# Side-chain replacements in a minibinder against ribosomal protein bS6

A tryptophan on a β-strand marks the binding site on small ribosomal subunit protein bS6 from Caldanaerobius fijiensis. Hydrophobic and charged residues surround it, and an 81-residue minibinder meets them with its first and third helices. All structures and binding outcomes here are computed predictions, not measurements.

Target sequence: MKKPEINDIINNRVSLVHCGPLSPEGGEGMRSYEFVYVLKPEVEEEKRNGLLERFKSIIGQKGEVTNVDEWGMRRLAYPIKKFNEGYYVFLEFNGERDIPSELETTCRVTDEILRYLIVKKGE

Starting binder: QELSEDEQLDKALTRAVDFKERLNKELNRDDSSATRRRLRREAENRFNELQKLYKKFKSKKSKRILAVIIRAYKQFIKFLQ

In silico complex, binder last:
Amino acid sequence: MKKPEINDIINNRVSLVHCGPLSPEGGEGMRSYEFVYVLKPEVEEEKRNGLLERFKSIIGQKGEVTNVDEWGMRRLAYPIKKFNEGYYVFLEFNGERDIPSELETTCRVTDEILRYLIVKKGE
Amino acid sequence: QELSEDEQLDKALTRAVDFKERLNKELNRDDSSATRRRLRREAENRFNELQKLYKKFKSKKSKRILAVIIRAYKQFIKFLQ
Repeated sequence: MKKPEINDIINNRVSLVHCGPLSPEGGEGMRSYEFVYVLKPEVEEEKRNGLLERFKSIIGQKGEVTNVDEWGMRRLAYPIKKFNEGYYVFLEFNGERDIPSELETTCRVTDEILRYLIVKKGE
Repeated sequence: QELSEDEQLDKALTRAVDFKERLNKELNRDDSSATRRRLRREAENRFNELQKLYKKFKSKKSKRILAVIIRAYKQFIKFLQ
């Protein structure tokens, strides 16, 4: 069962009034987003690459990835017992307003992800 | 006590994610003006702290992610109006 989240609430309100002409082609209905996620240190490269390709595929359905920056392993603050480091990945993408919720849904069911954040660019 | 830039970044990210989750839970339980005002004040305080931290960061990559976190708090504050 999916609980409402701040991004879901905001996106749902805006999308409920969407019945105008088809607009995605010009980028008028497109938004710019930033997506950060942090992976557990024990996740193998093959699994990291597969997950990245999955996120690219989700974005590619209704948008495009504009930048991928794999920072690699970084030290984590010590509020979590087991993890002193995590693998940071940063993506920028343009796309329809539905993409953030789809990415978040995937993140929530992916055990390899320690944390993630998706934020609309420009404000 | 003395956290590195990477550790400060992780702490900021973790707090932002935790705040977002807590925001959802608290508003589902009690979506009142008082609850929104308290959460907004907390977000504003963290937003200000992070802006000061941004000025101290030296790594361009760390500043880039910190800017994302700062934008998240700006959106939390706006949502809690």

Every replacement is in the binder, and each variant is compared with the parent sequence, the best design up to that point.

## Leucine 13 to isoleucine, threonine 14 to glutamate

In helix 1, Leu13 touches target Tyr88, Arg115 and Leu117, while Thr14 hydrogen-bonds to that arginine. Given these replacements, the binder is expected to bind far worse, so neither is kept. Glu14 gains a salt bridge to target Arg115, but Ile13 misses Leu117, a loss the new charge pair may not offset.

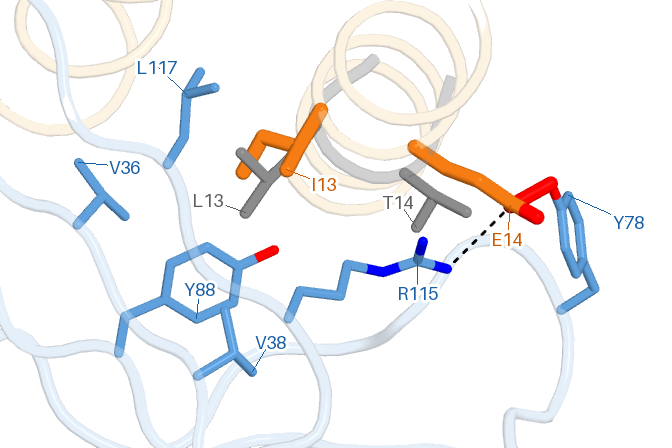
Leucine 13 to isoleucine and threonine 14 to glutamate near target Tyr78, Tyr88, Arg115 and Leu117, with old side chains gray, new ones orange and target residues blue. Only one of the repeated predictions is pictured each time, with dashes for its possible hydrogen bonds; only those that persist from model to model count as bonds in the text.

## Aspartate 10 to glutamate, valine 68 to methionine

Asp10 in helix 1 bonds to target Arg115 and the Ala77 backbone; Val68 in helix 3 meets target Glu34 and Val119. This variant is predicted to bind far worse and is dropped. Met68 reaches more hydrophobic surface, but Glu10 loses both bonds and turns to target Tyr88. Preserving charge alone may be insufficient.

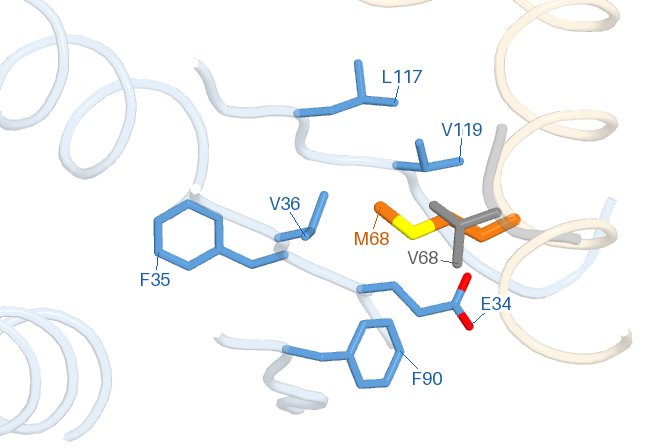
Valine 68 to methionine near target Glu34, Val36, Phe90 and Val119.

## Valine 68 to threonine, glutamine 75 to histidine

Val68 lies against target Glu34, and Gln75, further along helix 3, hydrogen-bonds to the target's Lys120 backbone. After these replacements, the binder is predicted to bind more tightly and becomes the parent sequence. His75 preserves the backbone bond and touches target Ile10. Thr68 adds a hydrogen bond to Glu34, plausibly because it offers the carboxylate a hydroxyl while keeping valine's shape.

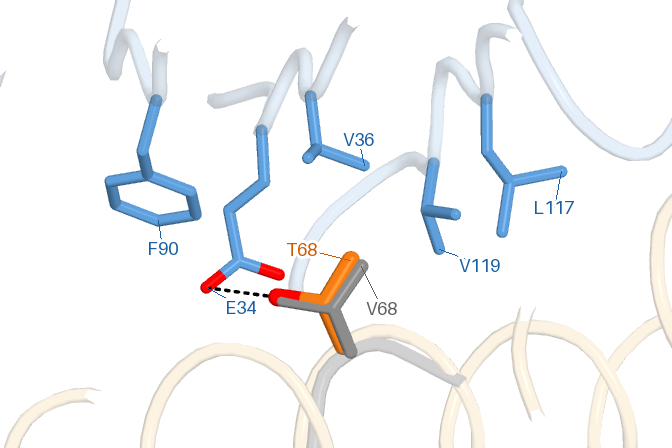
Valine 68 to threonine near target Glu34 and Val119.

## Aspartate 10 to serine, lysine 20 to histidine

Both helix 1 residues form salt bridges, Asp10 with target Arg115 and Lys20 with target Glu104. With these replacements, the binder is expected to bind far worse, and the parent stands. Ser10 retains the bond to target Ala77 and His20 meets Ser15, but both bridges disappear, which may explain the decline.

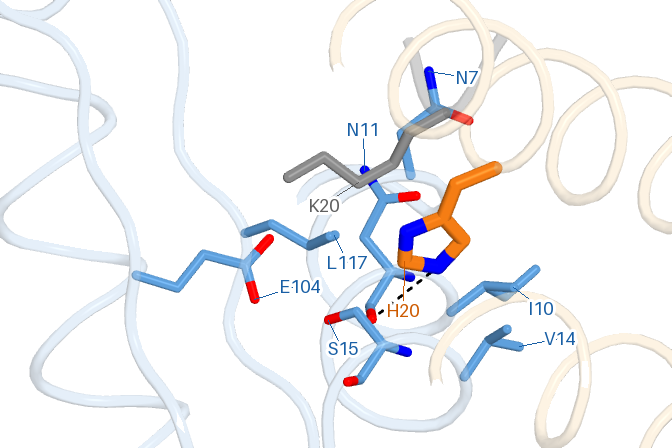
Lysine 20 to histidine near target Asn7, Ser15 and Glu104.

## Lysine 61 to methionine, serine 62 to alanine

Both helix 3 residues touch target Trp71, and Lys61 also pairs with target Asp69. This variant is predicted to bind better and becomes the parent sequence. Ala62 stays against the tryptophan, while Met61 gives up the salt bridge and reaches target Phe90. Nonpolar side chains seem to suit this aromatic patch, although their contributions cannot be separated.

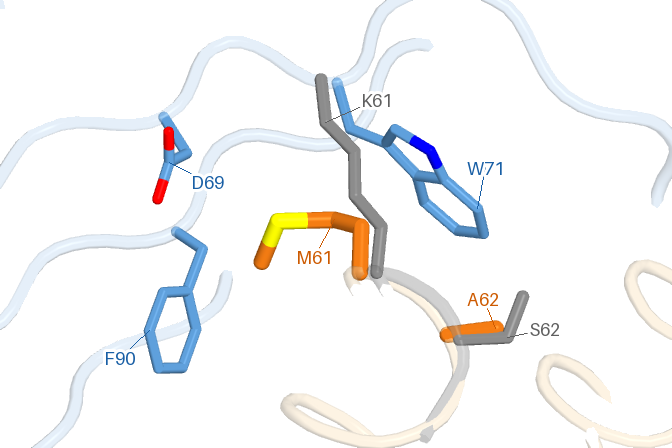
Lysine 61 to methionine and serine 62 to alanine near target Asp69, Trp71 and Phe90.

## Aspartate 10 to methionine, leucine 13 to tryptophan

Asp10 and Leu13 both engage target Arg115. After these replacements, modelled binding is far looser, so both are discarded. Met10 moves to target Trp71 and Tyr88, and Trp13 to Val36 and Val38. Hydrophobic bulk apparently cannot replace the lost polar bonds, including that of binder Thr14.

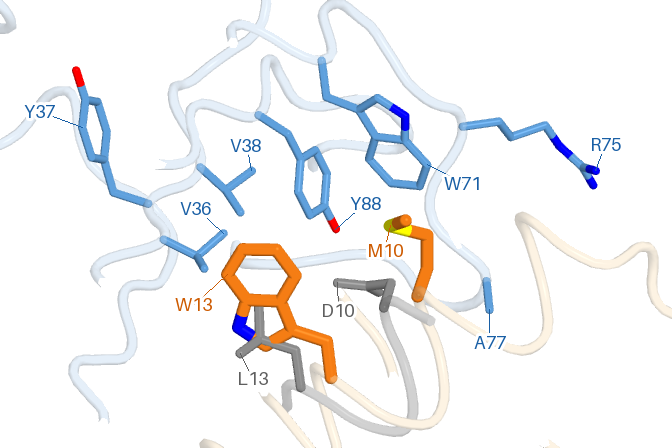
Aspartate 10 to methionine and leucine 13 to tryptophan near target Val36, Val38, Trp71 and Tyr88.

## Alanine 72 to aspartate, phenylalanine 79 to glutamine

In helix 3, Ala72 touches target Val119, and Phe79 covers target Ile6 and Ile9. Given these replacements, the binder is expected to bind no differently, and the parent stays. Asp72 remains beside the valine and Gln79 makes no lasting contact, suggesting that the phenyl ring contributes little.

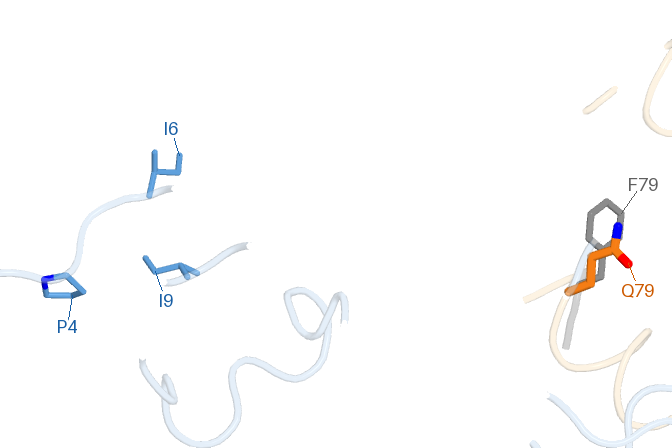
Phenylalanine 79 to glutamine near target Ile6 and Ile9.

## Asparagine 24 to phenylalanine, serine 59 to isoleucine

Asn24 in helix 1 hydrogen-bonds to the target's Ile6 backbone; loop residue Ser59 grazes target Trp71. This variant is predicted to bind about equally and is not adopted. Ile59 remains peripheral, while Phe24 meets target Ile9, Ile10 and Leu16, perhaps balancing the lost bond with hydrophobic contact.

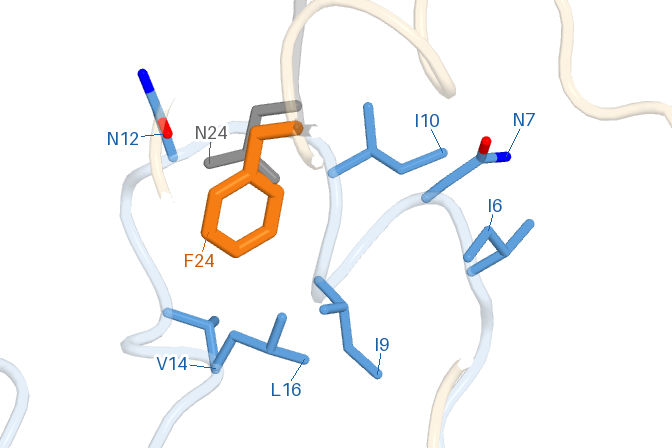
Asparagine 24 to phenylalanine near target Ile6, Ile9, Ile10 and Leu16.

## Glutamate 7 to serine, isoleucine 65 to methionine

Glu7 in helix 1 pairs with target Arg75; Ile65 in helix 3 nestles among target Val36, Trp71, Tyr88 and Phe90. After these replacements, the binder is predicted to bind far more loosely, and neither is retained. Ser7 loses the salt bridge, and both Met65 and binder Met61 lose target Phe90. Either disruption could be responsible.

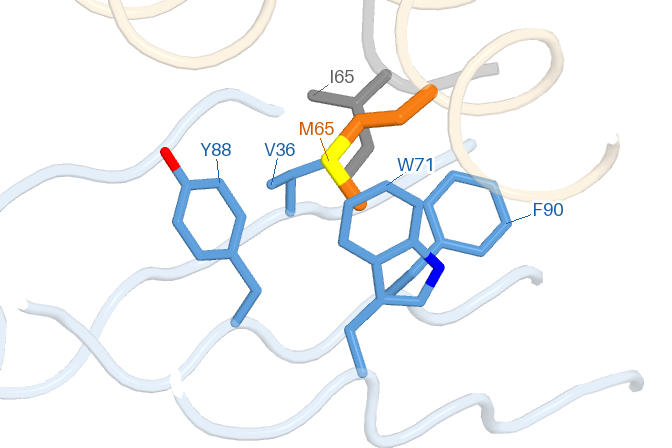
Isoleucine 65 to methionine near target Val36, Trp71, Tyr88 and Phe90.

## Isoleucine 65 to lysine, lysine 78 to arginine

Ile65 fills the hydrophobic patch, while Lys78 in helix 3 pairs with target Glu123. With these replacements, the binder is expected to bind far worse, so the parent stands. Arg78 preserves its bridge. Lys65 pairs with target Asp69 but leaves Val36 and Tyr88, and binder Met61 loses its contacts, suggesting that charge here disrupts the packing.

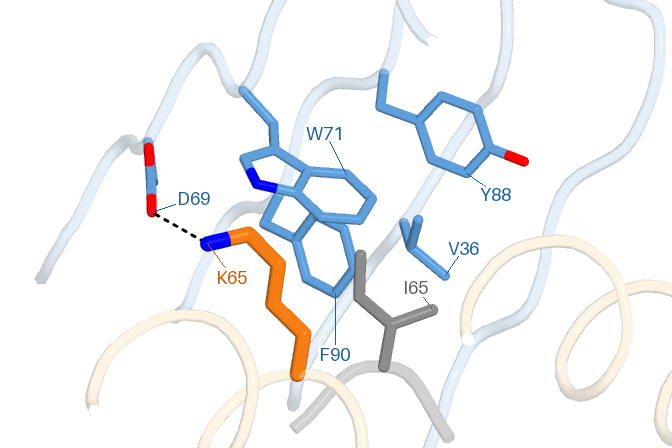
Isoleucine 65 to lysine near target Val36, Asp69, Trp71 and Phe90.

## Aspartate 31 to phenylalanine, histidine 75 to tryptophan

Loop residue Asp31 pairs with target Lys3, and His75 bonds to the target's Lys120 backbone. This variant is predicted to bind about equally and is set aside. Phe31 disengages, whereas Trp75 keeps the bond and adds target Cys19, Gly20 and Pro21. The effects may cancel, or both may be small.

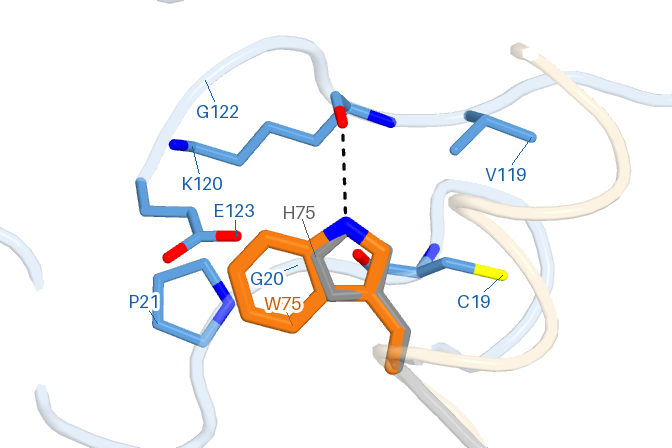
Histidine 75 to tryptophan near target Cys19, Pro21 and Lys120, with the old binder overlaid on the new pose.

## Phenylalanine 76 to methionine, phenylalanine 79 to isoleucine

These helix 3 rings cover target Ile6, Ile9 and Ile10. After the replacements, modelled binding is much as before, and the parent stays. Both new side chains meet target Val14 instead, and Met76 also touches Leu16. This region appears to accept different hydrophobic arrangements.

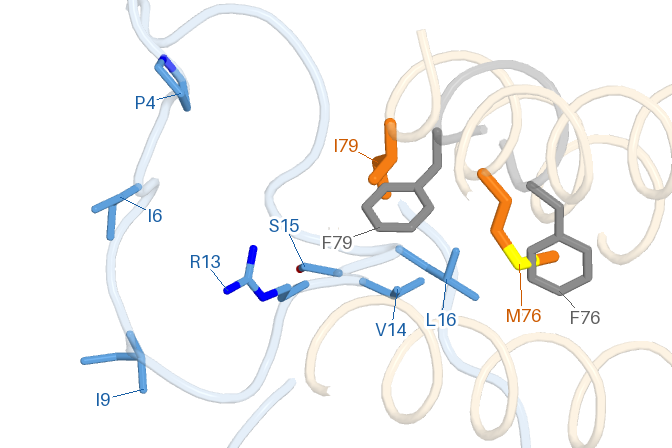
Phenylalanine 76 to methionine and phenylalanine 79 to isoleucine near target Ile6, Ile9, Val14 and Leu16.

## Lysine 11 to tyrosine, aspartate 31 to tyrosine

Lys11 in helix 1 brushes target Ala77, and Asp31 pairs with target Lys3. Given these replacements, the binder is expected to bind no differently, so neither is kept. Tyr11 reaches target Tyr78 and Tyr31 rests against Lys3, again suggesting that the loop's salt bridge is dispensable.

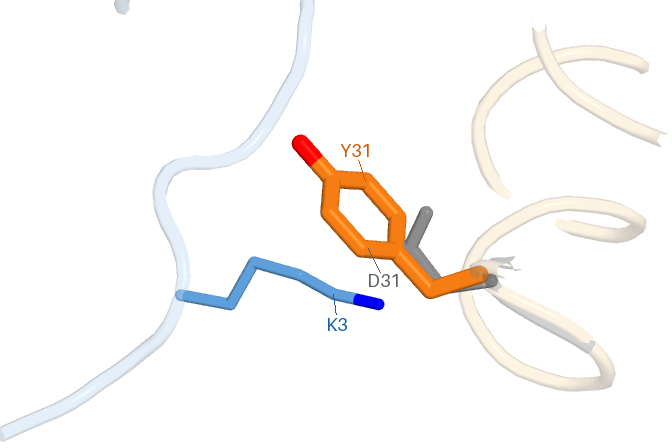
Aspartate 31 to tyrosine near target Lys3.

## Glutamate 7 to methionine, aspartate 10 to glutamine

Glu7 and Asp10 pair with target Arg75 and Arg115, respectively. This variant is predicted to bind far worse and is dropped. Both new residues still contact target Ala77, but neutral side chains cannot form salt bridges, and binder Thr14 loses its hydrogen bond. The arginines seem to need acidic partners.

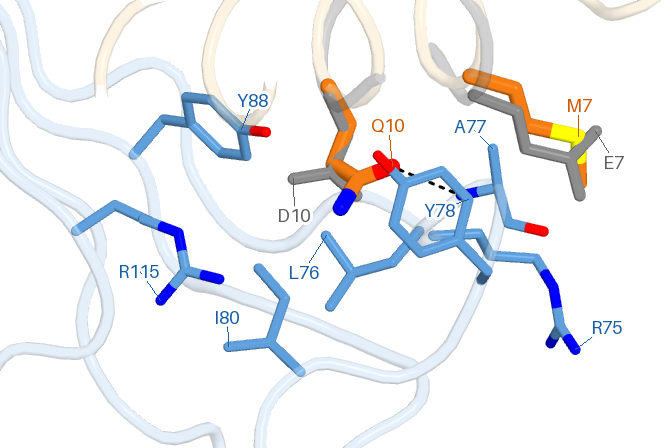
Glutamate 7 to methionine and aspartate 10 to glutamine near target Arg75, Ala77 and Arg115.

## Leucine 13 to arginine, phenylalanine 79 to arginine

Leu13 lies against target Arg115 and Leu117, and Phe79 against target Ile6 and Ile9. After these replacements, the binder is predicted to bind far more loosely, and both are discarded. The pose shifts, Arg79 only skims target Asn11, and Arg13 sits close to target Arg115. Repulsion is a plausible cause, since binder position 79 tolerates other replacements.

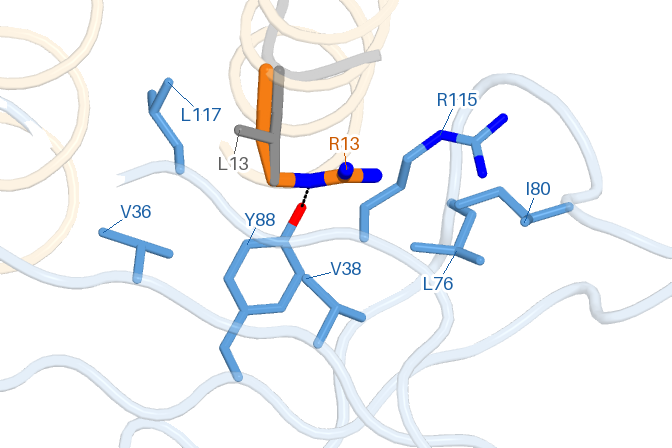
Leucine 13 to arginine near target Val38, Tyr88, Arg115 and Leu117.

## Aspartate 6 to tryptophan, isoleucine 65 to tyrosine

Asp6 in helix 1 pairs with target Arg74, and Ile65 sits between target Val36 and the aromatic rings. With these replacements, the binder is expected to bind far worse, so the parent stands. Trp6 touches target Trp71 but loses the bridge; Tyr65 misses Val36 and may be too bulky.

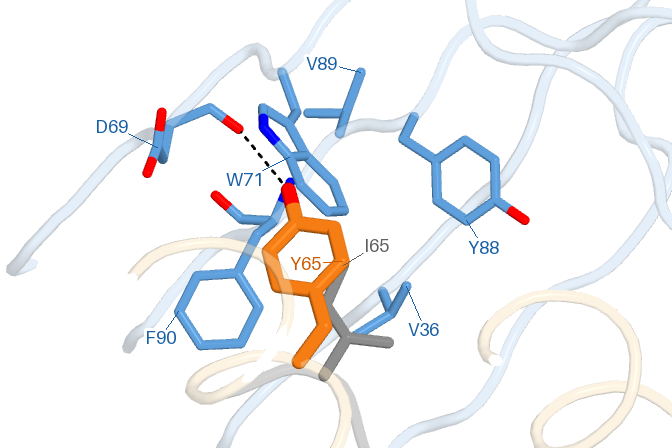
Isoleucine 65 to tyrosine near target Val36, Trp71, Tyr88 and Phe90.

## Methionine 61 to glutamate, histidine 75 to valine

Met61 spans target Asp69, Trp71 and Phe90, while His75 bonds to the target's Lys120 backbone. This variant is predicted to bind worse and is not adopted. Of those partners, Glu61 keeps only Trp71, perhaps repelled by Asp69, and the valine side chain cannot hydrogen-bond.

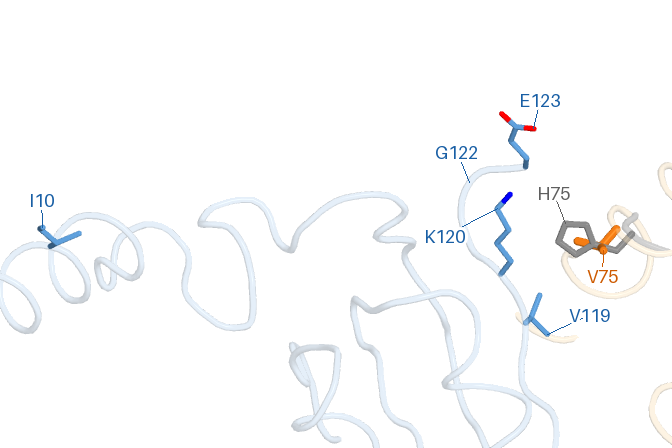
Histidine 75 to valine near target Val119 and Lys120.

## The final design

The best design carries valine 68 to threonine, glutamine 75 to histidine, lysine 61 to methionine and serine 62 to alanine. It is predicted to bind far better than the starting binder, with a confidently modelled interface.

Final binder: QELSEDEQLDKALTRAVDFKERLNKELNRDDSSATRRRLRREAENRFNELQKLYKKFKSKMAKRILATIIRAYKHFIKFLQ

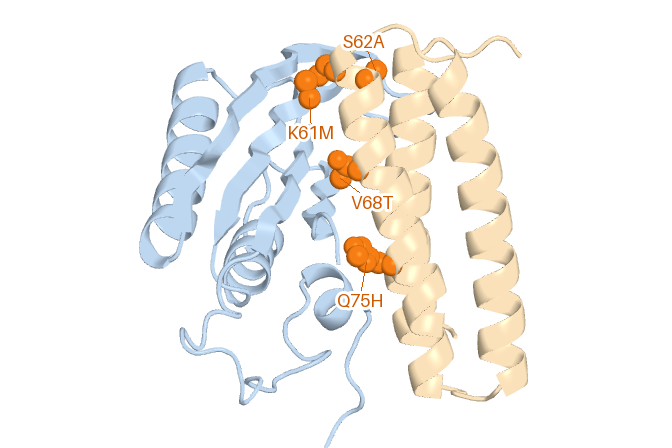
The final complex, with the target pale blue, the binder pale orange and side chains that differ from the start as orange spheres.

## What the predictions favor

Because replacements come in pairs, preferences at single positions remain inferences. On helix 1, the predictions favor acidic binder residues at 6, 7 and 10, facing target Arg74, Arg75 and Arg115, with aspartate specifically at 10. Binder Leu13 and Thr14 complete the fit around target Arg115 and Leu117.

On helix 3, they favor binder Ile65, flanked by nonpolar Met61 and Ala62, against target Trp71 and Phe90. They also favor a small hydrogen-bond donor at binder position 68 for target Glu34, and a donor at 75 for the target's Lys120 backbone. Binder positions 11, 24, 31, 59, 72, 76 and 79 appear more permissive.

The changes to avoid are removing the helix 1 acids, placing positive charge beside target Arg115, and reshaping binder Leu13 or Ile65, even where the replacement gains new contacts.